# Minibinder design against a Micromonospora anti-sigma factor antagonist

The target is an anti-sigma factor antagonist from Micromonospora.

Target sequence: MTDSGDRFSVVMEVLDHAVELRPVGEIDIATVSAFRAALWAAPARPVVRVDLSCVPLLSAAGVRALAAAHLRVRARGGELVLVDPAPVVARVLRVTGLHRVVPVRESGRARELLTCVAA

Starting minibinder: GKLAEKLIELVFLLIYEDLPPKAKRLVIKFIKNFVKADSKKERKKALKKFRKKFEKFIKEKAKDEDADEDEIEEYEVFLELFSAGIEANFIDN

The two are predicted to dock like this:
């Protein structure tokens, strides 16, 4: 069961050494402002992980938001990491070259569709 | 080749429209030099030269008394993405 129709959200978890952000829903021109706001609201940590497993679509605007986040995190000595992109999103990361700018990791832990419910 | 030119054009359409005329001219000049390059080494040189010129453009914009920090960030984002896309699709493959 999911409630991700017209809603877009970002689930955030703050840890001692990392902050983990899990956007849920499409990242496009309509939602990218909310995505940026969540990236900006994240407290400073050495590692910022963005879990893309619940993102079915990543537009060019979303790619630019991630690149901007990378530059901001790097400027303060941190590292931005993208985790578990779905195949279609992984292709967008490859075509745009973002995967060469920001590390892309596979966690080995698959997220089930039921965990993509907005909090 | 023809595929390479289409990919560069697509990157332009997704990102390029937000650039001021001077930055657009730097990209166009780079494309001309990159298309004329006959080797991987010459392609790398063209990209390196472009990066230097675009970094200078960014620095000059940042000195403007009315400089918008968000606008400067957008130029830095463009340089990183465009350079990475060129390397991934047309130099390193």
């Amino acid at each position: 069961m999911t409630d991700s129709g017209d809603r877009f959200s970002v689930v955030m978890e703050v840890l001692d050494h990392a902050v983990e952000l899990r956007p849920v829903g499409e990242i496009d021109i309509a939602t990218v402002s909310a995505f940026r706001a969540a990236l900006w609201a994240a407290p400073a940590r050495p590692v910022v992980r963005v879990d893309l497993s619940c993102v079915p679509l990543l537009s060019a605007a979303g790619v630019r938001a991630l690149a901007a986040a990378h530059l901001r995190v790097r400027a303060r000595g941190g590292e931005l990491v993208l985790v578990d992109p779905a195949p279609v999103v992984a292709r967008v990361l490859r075509v745009t070259g973002l995967h060469r700018v920001v590390p892309v990791r596979e966690s080995g832990r698959a997220r089930e569709l039921l965990t993509c419910v907005a909090a | 080749g023809k595929l390479a030119e289409k990919l560069i054009e697509l990157v332009f359409l997704l990102i390029y429209e937000d650039l001021p005329p001077k930055a657009k001219r730097l990209v166009i000049k780079f494309i001309k030099n990159f298309v004329k390059a006959d080797s991987k080494k010459e392609r790398k040189k063209a990209l390196k030269k472009f990066r230097k010129k675009f970094e200078k453009f960014i620095k000059e914009k940042a000195k403007d008394e009315d400089a918008d920090e968000d606008e400067i960030e957008e130029y830095e984002v463009f340089l990183e993405l465009f350079s990475a896309g060129i390397e991934a699709n047309f130099i390193d493959n």

All structures and binding outcomes described here are computed predictions, not measurements.

## Trial 1: G1S + E80L

With G1S + E80L, the design is a far better predicted binder than the starting sequence. Binder position 1 stays off the target as either residue. In binder helix 4, E80 forms a salt bridge with target R74, which L80 trades for nonpolar contact with target L71 and V101. Binder G85 also gains a backbone hydrogen bond with target T96.

Covering a hydrophobic patch is plausibly worth more than an exposed ion pair, so leucine is the likelier cause, although it is not tested alone. This design becomes the parent sequence.

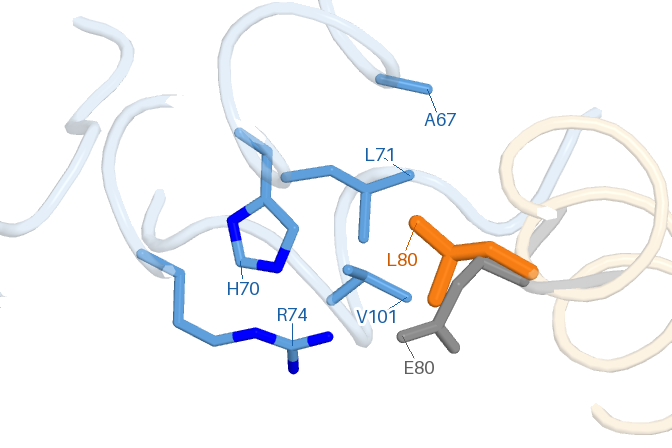
E80L, with the old side chain in gray, the new one in orange, and target A67, H70, L71, R74 and V101 in blue. In every panel, a dashed line is a polar contact in that particular model; the text follows the consensus of the predictions, so the two can differ.

## Trial 2: L13A + L80G

L13A + L80G is predicted to impair binding severely. In the parent sequence, L13 of binder helix 1 rests against target A60 and makes a backbone hydrogen bond to target R64, while L80 covers target L71 and V101. The variant cannot be placed reliably on the target, so its contacts are unknown. Both replacements remove hydrophobic bulk, and glycine may also loosen helix 4. Either could be responsible, and neither is kept.

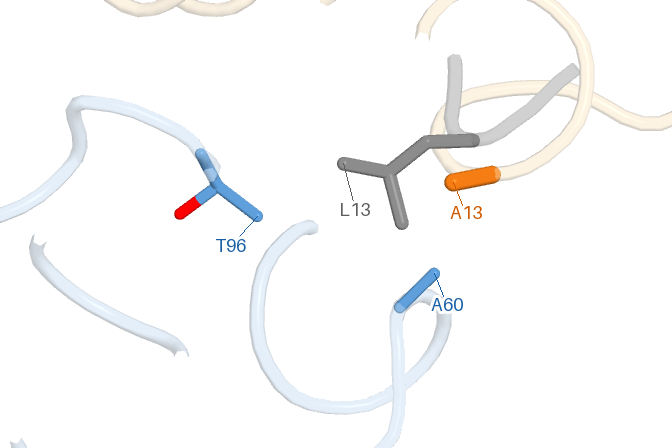
L13A, shown with target A60 and T96.

## Trial 3: E76V

Predicted binding is essentially unchanged by E76V. In binder helix 4, E76 only grazes target L71, whereas valine sits against it. Binder L14 picks up contacts with target R64 and T96, and the G85 hydrogen bond to target T96 disappears. These changes may offset one another, or more cover on target L71 may simply add little. The parent sequence stays.

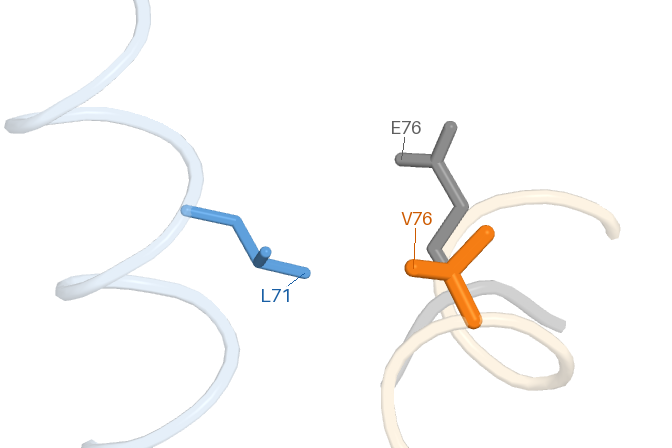
E76V, shown with target L71.

## Trial 4: V35A + E87T

V35A + E87T ranks about level with the parent sequence. Position 35, in binder helix 2, has no lasting contact with the target before or after. In helix 4, E87 forms a salt bridge with target R100, which the shorter, neutral threonine only brushes. Binder L80 gains contact with target A67. The salt bridge appears dispensable in this setting, but the pair offers no advantage and is dropped.

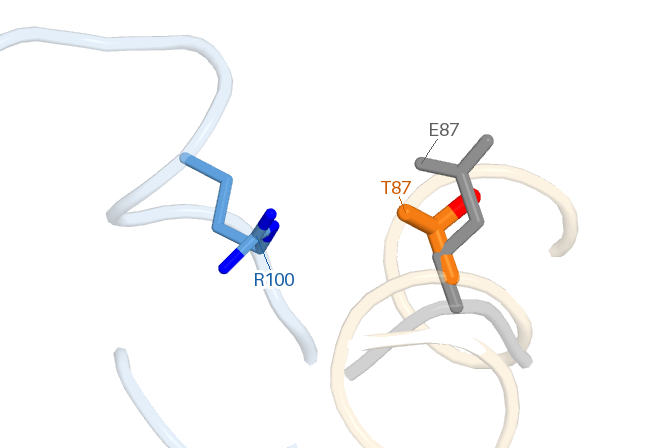
E87T, shown with target R100.

## Trial 5: A88E

A88E is predicted to strengthen binding. Near the end of binder helix 4, A88 makes only glancing contact with target R94, G97 and R100. Glutamate forms salt bridges with both arginines, hydrogen-bonds to target H99, and lies against target G97, H99 and R100. Binder E87 also settles against target R100, while the G85 hydrogen bond to target T96 is lost.

A long acidic side chain seems well matched to this basic patch, where alanine offers neither reach nor charge. A88E joins the parent sequence.

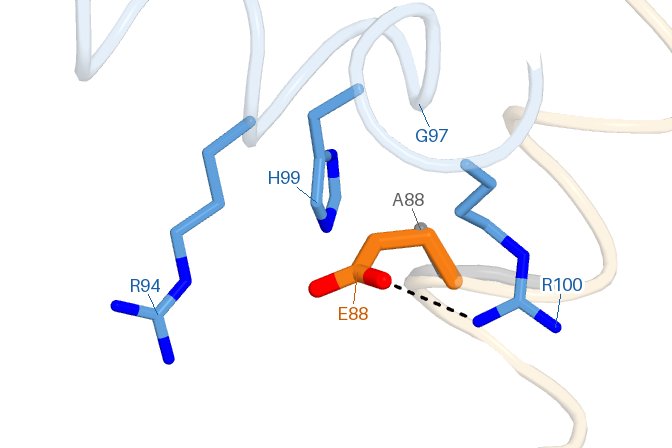
A88E, shown with target R94, G97, H99 and R100.

## Trial 6: E88D

E88D makes the design a much poorer predicted binder. Aspartate keeps the hydrogen bond to target H99 and the salt bridge with target R100, but no longer engages target R94 or G97. Binder E87 also stops resting against target R100.

The charge is the same, so the likely difference is geometry: aspartate is one methylene shorter and may span the patch less comfortably. It is also a poorer helix former. E88 is retained.

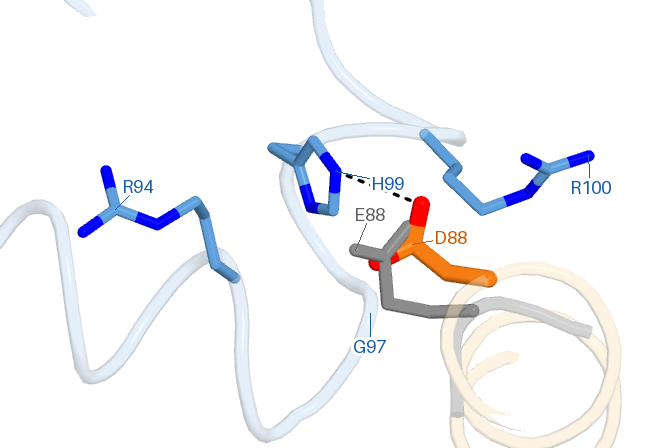
E88D, shown with target R94, G97, H99 and R100.

## Trial 7: V11A + G85A

Predicted binding is improved by V11A + G85A. Position 11, in binder helix 1, makes no sustained target contact as either residue. In helix 4, G85 lies at the margin of target T96 and G97, and A85 restores the backbone hydrogen bond with T96.

Because that bond uses the main chain, alanine may help by stiffening the helix and holding it in place. V11A could also contribute through the binder's own fold, and the two effects are not separated. Both replacements enter the parent sequence.

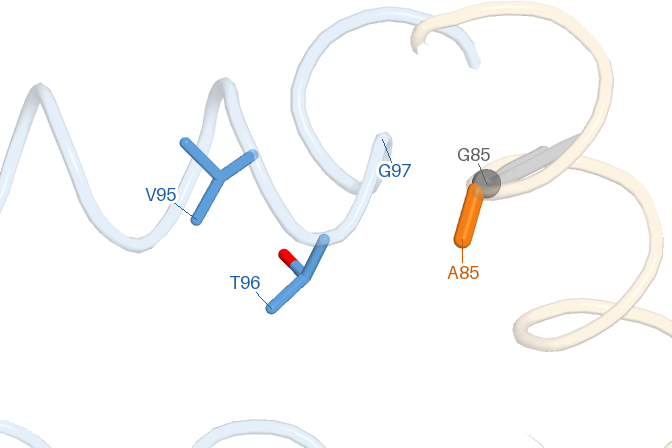
G85A, shown with target V95, T96 and G97.

## Trial 8: E76K + E87T

E76K + E87T leaves predicted binding about where it was. Binder K76 skims target L71 just as glutamate does, despite the reversed charge. T87 stays against target R100 without the salt bridge, and binder E88 and D92 gain close contact with that arginine.

E88 also loses its salt bridge with target R94 at no evident cost, which suggests that this bridge alone does not explain the E88D result. Neither replacement is carried forward.

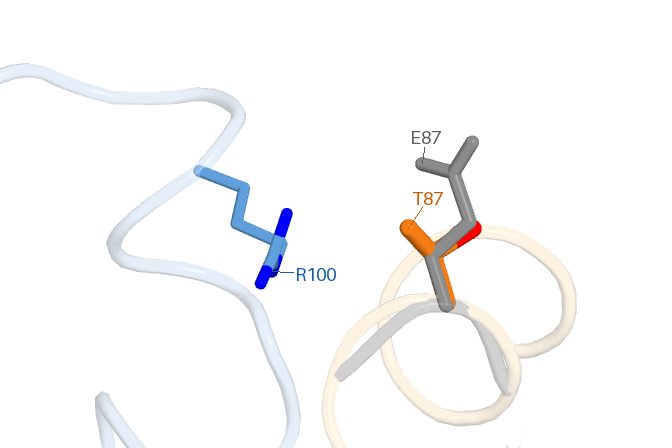
E87T, shown with target R100.

## Trial 9: E73K + E88A

E73K + E88A ranks far lower than the parent sequence. In binder helix 4, E73 forms salt bridges with target R36 and R72 and lies against target A68. Lysine comes away from the target, plausibly repelled by the arginines. A88 still meets target R100 but gives up the salt bridges and the hydrogen bond to target H99.

Binder A85 loses its hydrogen bond and E87 its salt bridge, and new contacts from binder L81 and N89 do not compensate. Acidic anchors go from both ends of the helical contact at once, so the cost cannot be divided between them. The parent sequence stands.

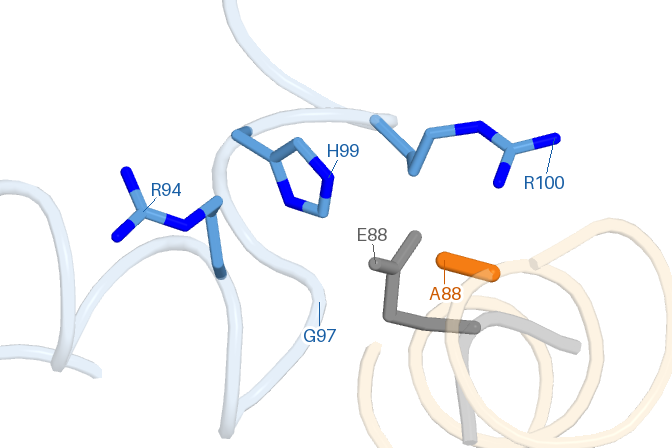
E88A, shown with target R94, G97, H99 and R100.

## Trial 10: V35S + E87T

Predicted binding is effectively unchanged with V35S + E87T. Binder position 35 remains clear of the target as serine. T87 again keeps contact with target R100 without a salt bridge, while binder E88 and D92 close in on it. These acidic neighbors may be enough to satisfy the arginine. The pair is not adopted.

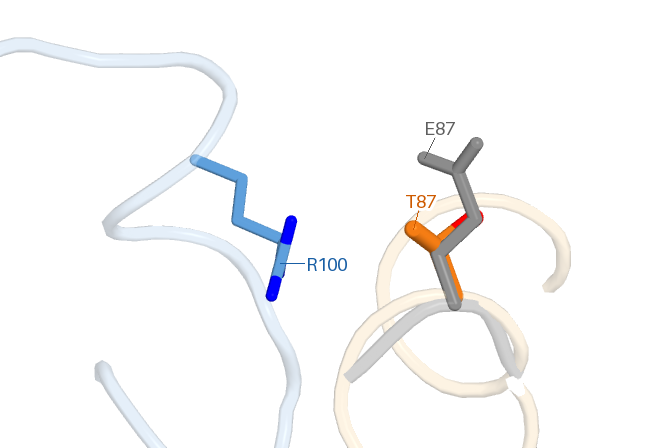
E87T, shown with target R100.

## Trial 11: E55K + E87T

E55K + E87T ranks alongside the parent sequence. Position 55, in binder helix 3, does not engage the target with either charge. T87 repeats its earlier pattern, with binder E88 and D92 resting against target R100. Losing negative charge at these two positions appears tolerable, and the parent sequence is kept.

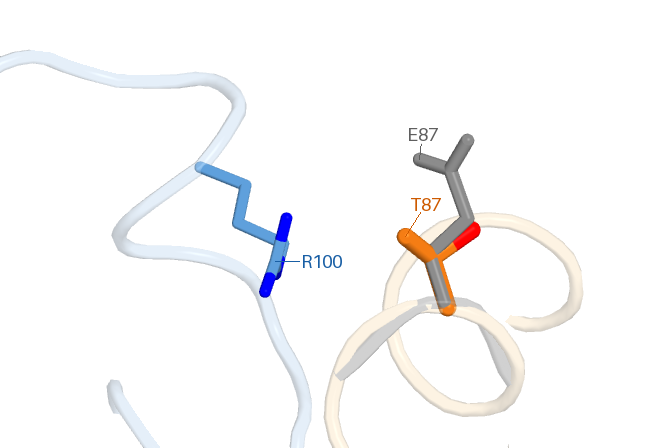
E87T, shown with target R100.

## Trial 12: A37L

A37L has no clear effect on predicted binding. The residue sits in a binder loop off the interface, where the larger hydrophobic side chain finds no target surface to cover. Binder E88 loses some close contact with target H99, with no apparent consequence. The replacement is set aside.

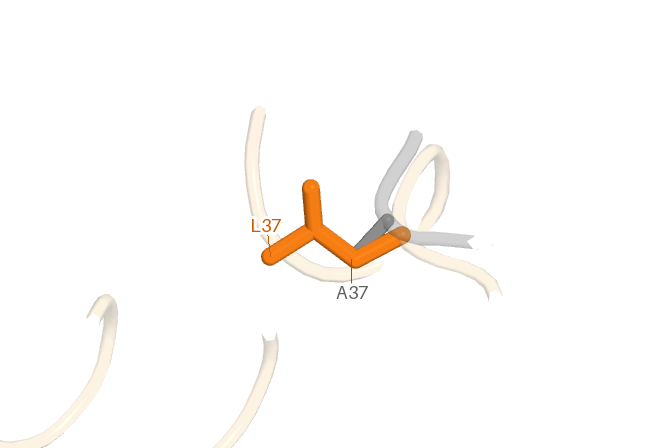
A37L, with no target residue near enough to be drawn.

## Trial 13: E73Q + L80Q

E73Q + L80Q is predicted to weaken binding greatly. Binder Q73 still meets target A68 but, lacking charge, forms no salt bridge with target R36 or R72. Where L80 covers target A67, L71 and V101, the polar Q80 only brushes the latter two. The A85 hydrogen bond is also lost, though binder L81, A84 and E88 gain contacts.

Glutamine probably suits neither the basic site nor the hydrophobic one, but their shares of the loss are unknown. Both replacements are discarded.

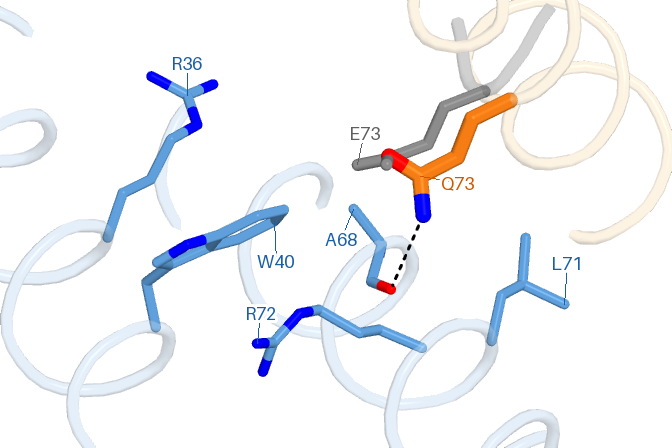
E73Q, shown with target R36, W40, A68, L71 and R72.

## Trial 14: L80I + E88K

With L80I + E88K, predicted binding is sharply reduced. Binder I80 keeps contact with target L71 and V101 but not A67. K88 lies against target H99 and R100, with none of glutamate's salt bridges or its hydrogen bond. Binder L81 gains contact with target L98, and the A85 hydrogen bond disappears.

A positive charge beside target R94 and R100 is the likelier problem, although the branched isoleucine may also fit less well. The parent sequence is unchanged.

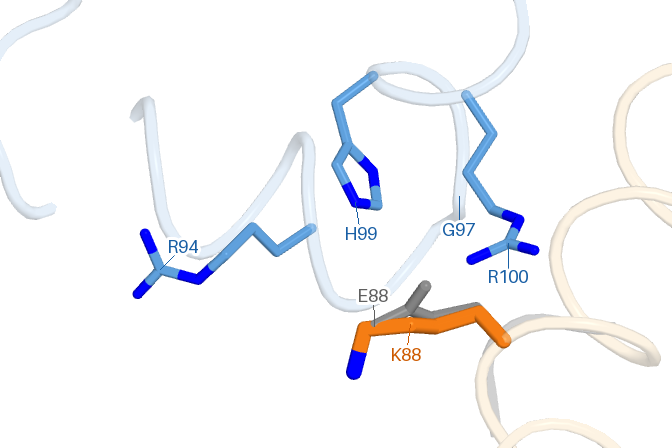
E88K, shown with target R94, G97, H99 and R100.

## Trial 15: E73W

The E73W variant is a far poorer predicted binder. Tryptophan lies against target L71 and R72 but forfeits the salt bridges with target R36 and R72 and the contact with target A68. Farther along helix 4, E88 gains contact with target R100, but the A85 hydrogen bond and E87 salt bridge are lost, hinting that the helix sits differently.

This trial isolates position 73 and suggests that aromatic bulk cannot stand in for a carboxylate between the arginines. E73 stays.

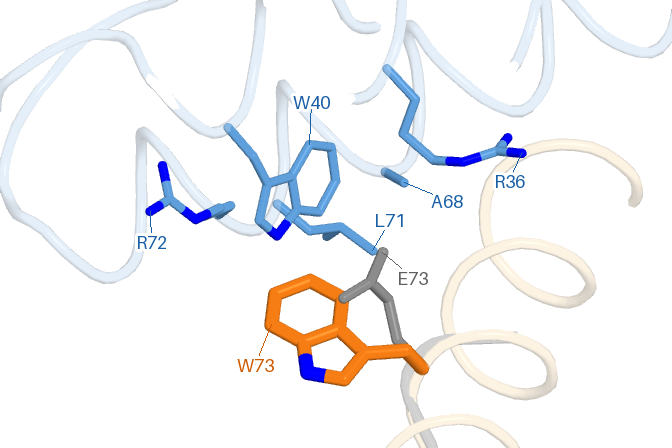
E73W, shown with target R36, W40, A68, L71 and R72.

## Trial 16: N33K

N33K ranks about the same as the parent sequence. Neither asparagine nor lysine at this position in binder helix 2 holds a contact with the target. Binder E88 gains contact with target R100, but with no predicted benefit, and the replacement is not kept.

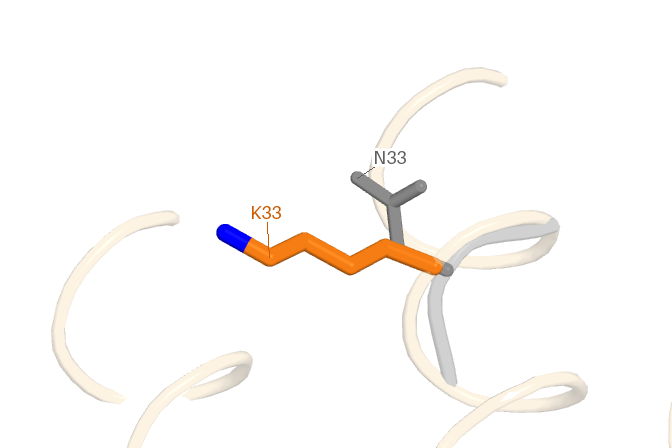
N33K, with no target residue near enough to be drawn.

## Trial 17: E73W + V77Q

E73W + V77Q is predicted to impair binding heavily, and no dependable arrangement of the complex emerges. In the parent sequence, E73 pairs with target R36 and R72, while V77, one helical turn along, nestles against target R64, A67 and A68. A longer polar side chain may fit that snug site poorly. However, E73W is very costly alone, so the role of V77Q remains uncertain. Neither is adopted.

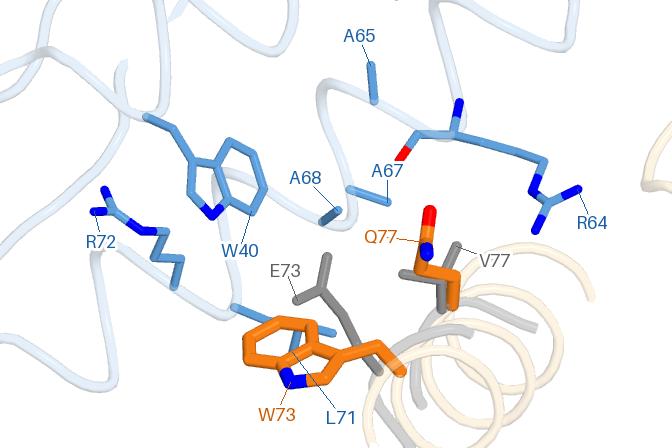
E73W + V77Q, shown with target R36's neighbors W40, R64, A65, A67, A68, L71 and R72.

## The resulting design

The best design is the one from trial 7, carrying G1S + V11A + E80L + G85A + A88E. It is a far better predicted binder than the starting sequence, and its interface is modelled with confidence.

Final sequence: SKLAEKLIELAFLLIYEDLPPKAKRLVIKFIKNFVKADSKKERKKALKKFRKKFEKFIKEKAKDEDADEDEIEEYEVFLLLFSAAIEENFIDN

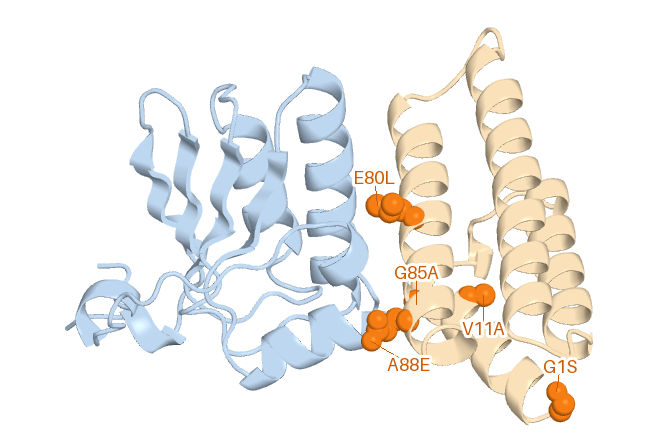
The final complex, with the target in pale blue, the binder in pale orange, and side chains that differ from the start as orange spheres.

## What this target wants from a binder

The predictions favor an interface carried by binder helix 4, with a hydrophobic middle and an acidic anchor toward each end. Glutamate at 73 pairs with target R36 and R72. Glutamate at 88 reaches target R94, H99 and R100. These two positions have the clearest support, since each is tested by single replacements.

Between them, the predictions favor leucine at 80 against target A67, L71 and V101, and alanine at 85, whose backbone bonds to target T96. Both preferences rest on combined replacements. Binder V77 and L81 complete the nonpolar face over target V63, R64, A67 and A68. Binder I15, A84, N89 and D92 contact target R64, G97, V95 and R100, respectively, but none of these supporting residues is tested alone.

The predictions argue against tryptophan at 73 and aspartate at 88. With less certainty, they also disfavor lysine or a neutral residue at either anchor, and glycine or a polar side chain at 80. Binder positions 76 and 87 tolerate the replacements tried, as do 33, 35, 37 and 55 away from the interface, but none of those changes improves predicted binding.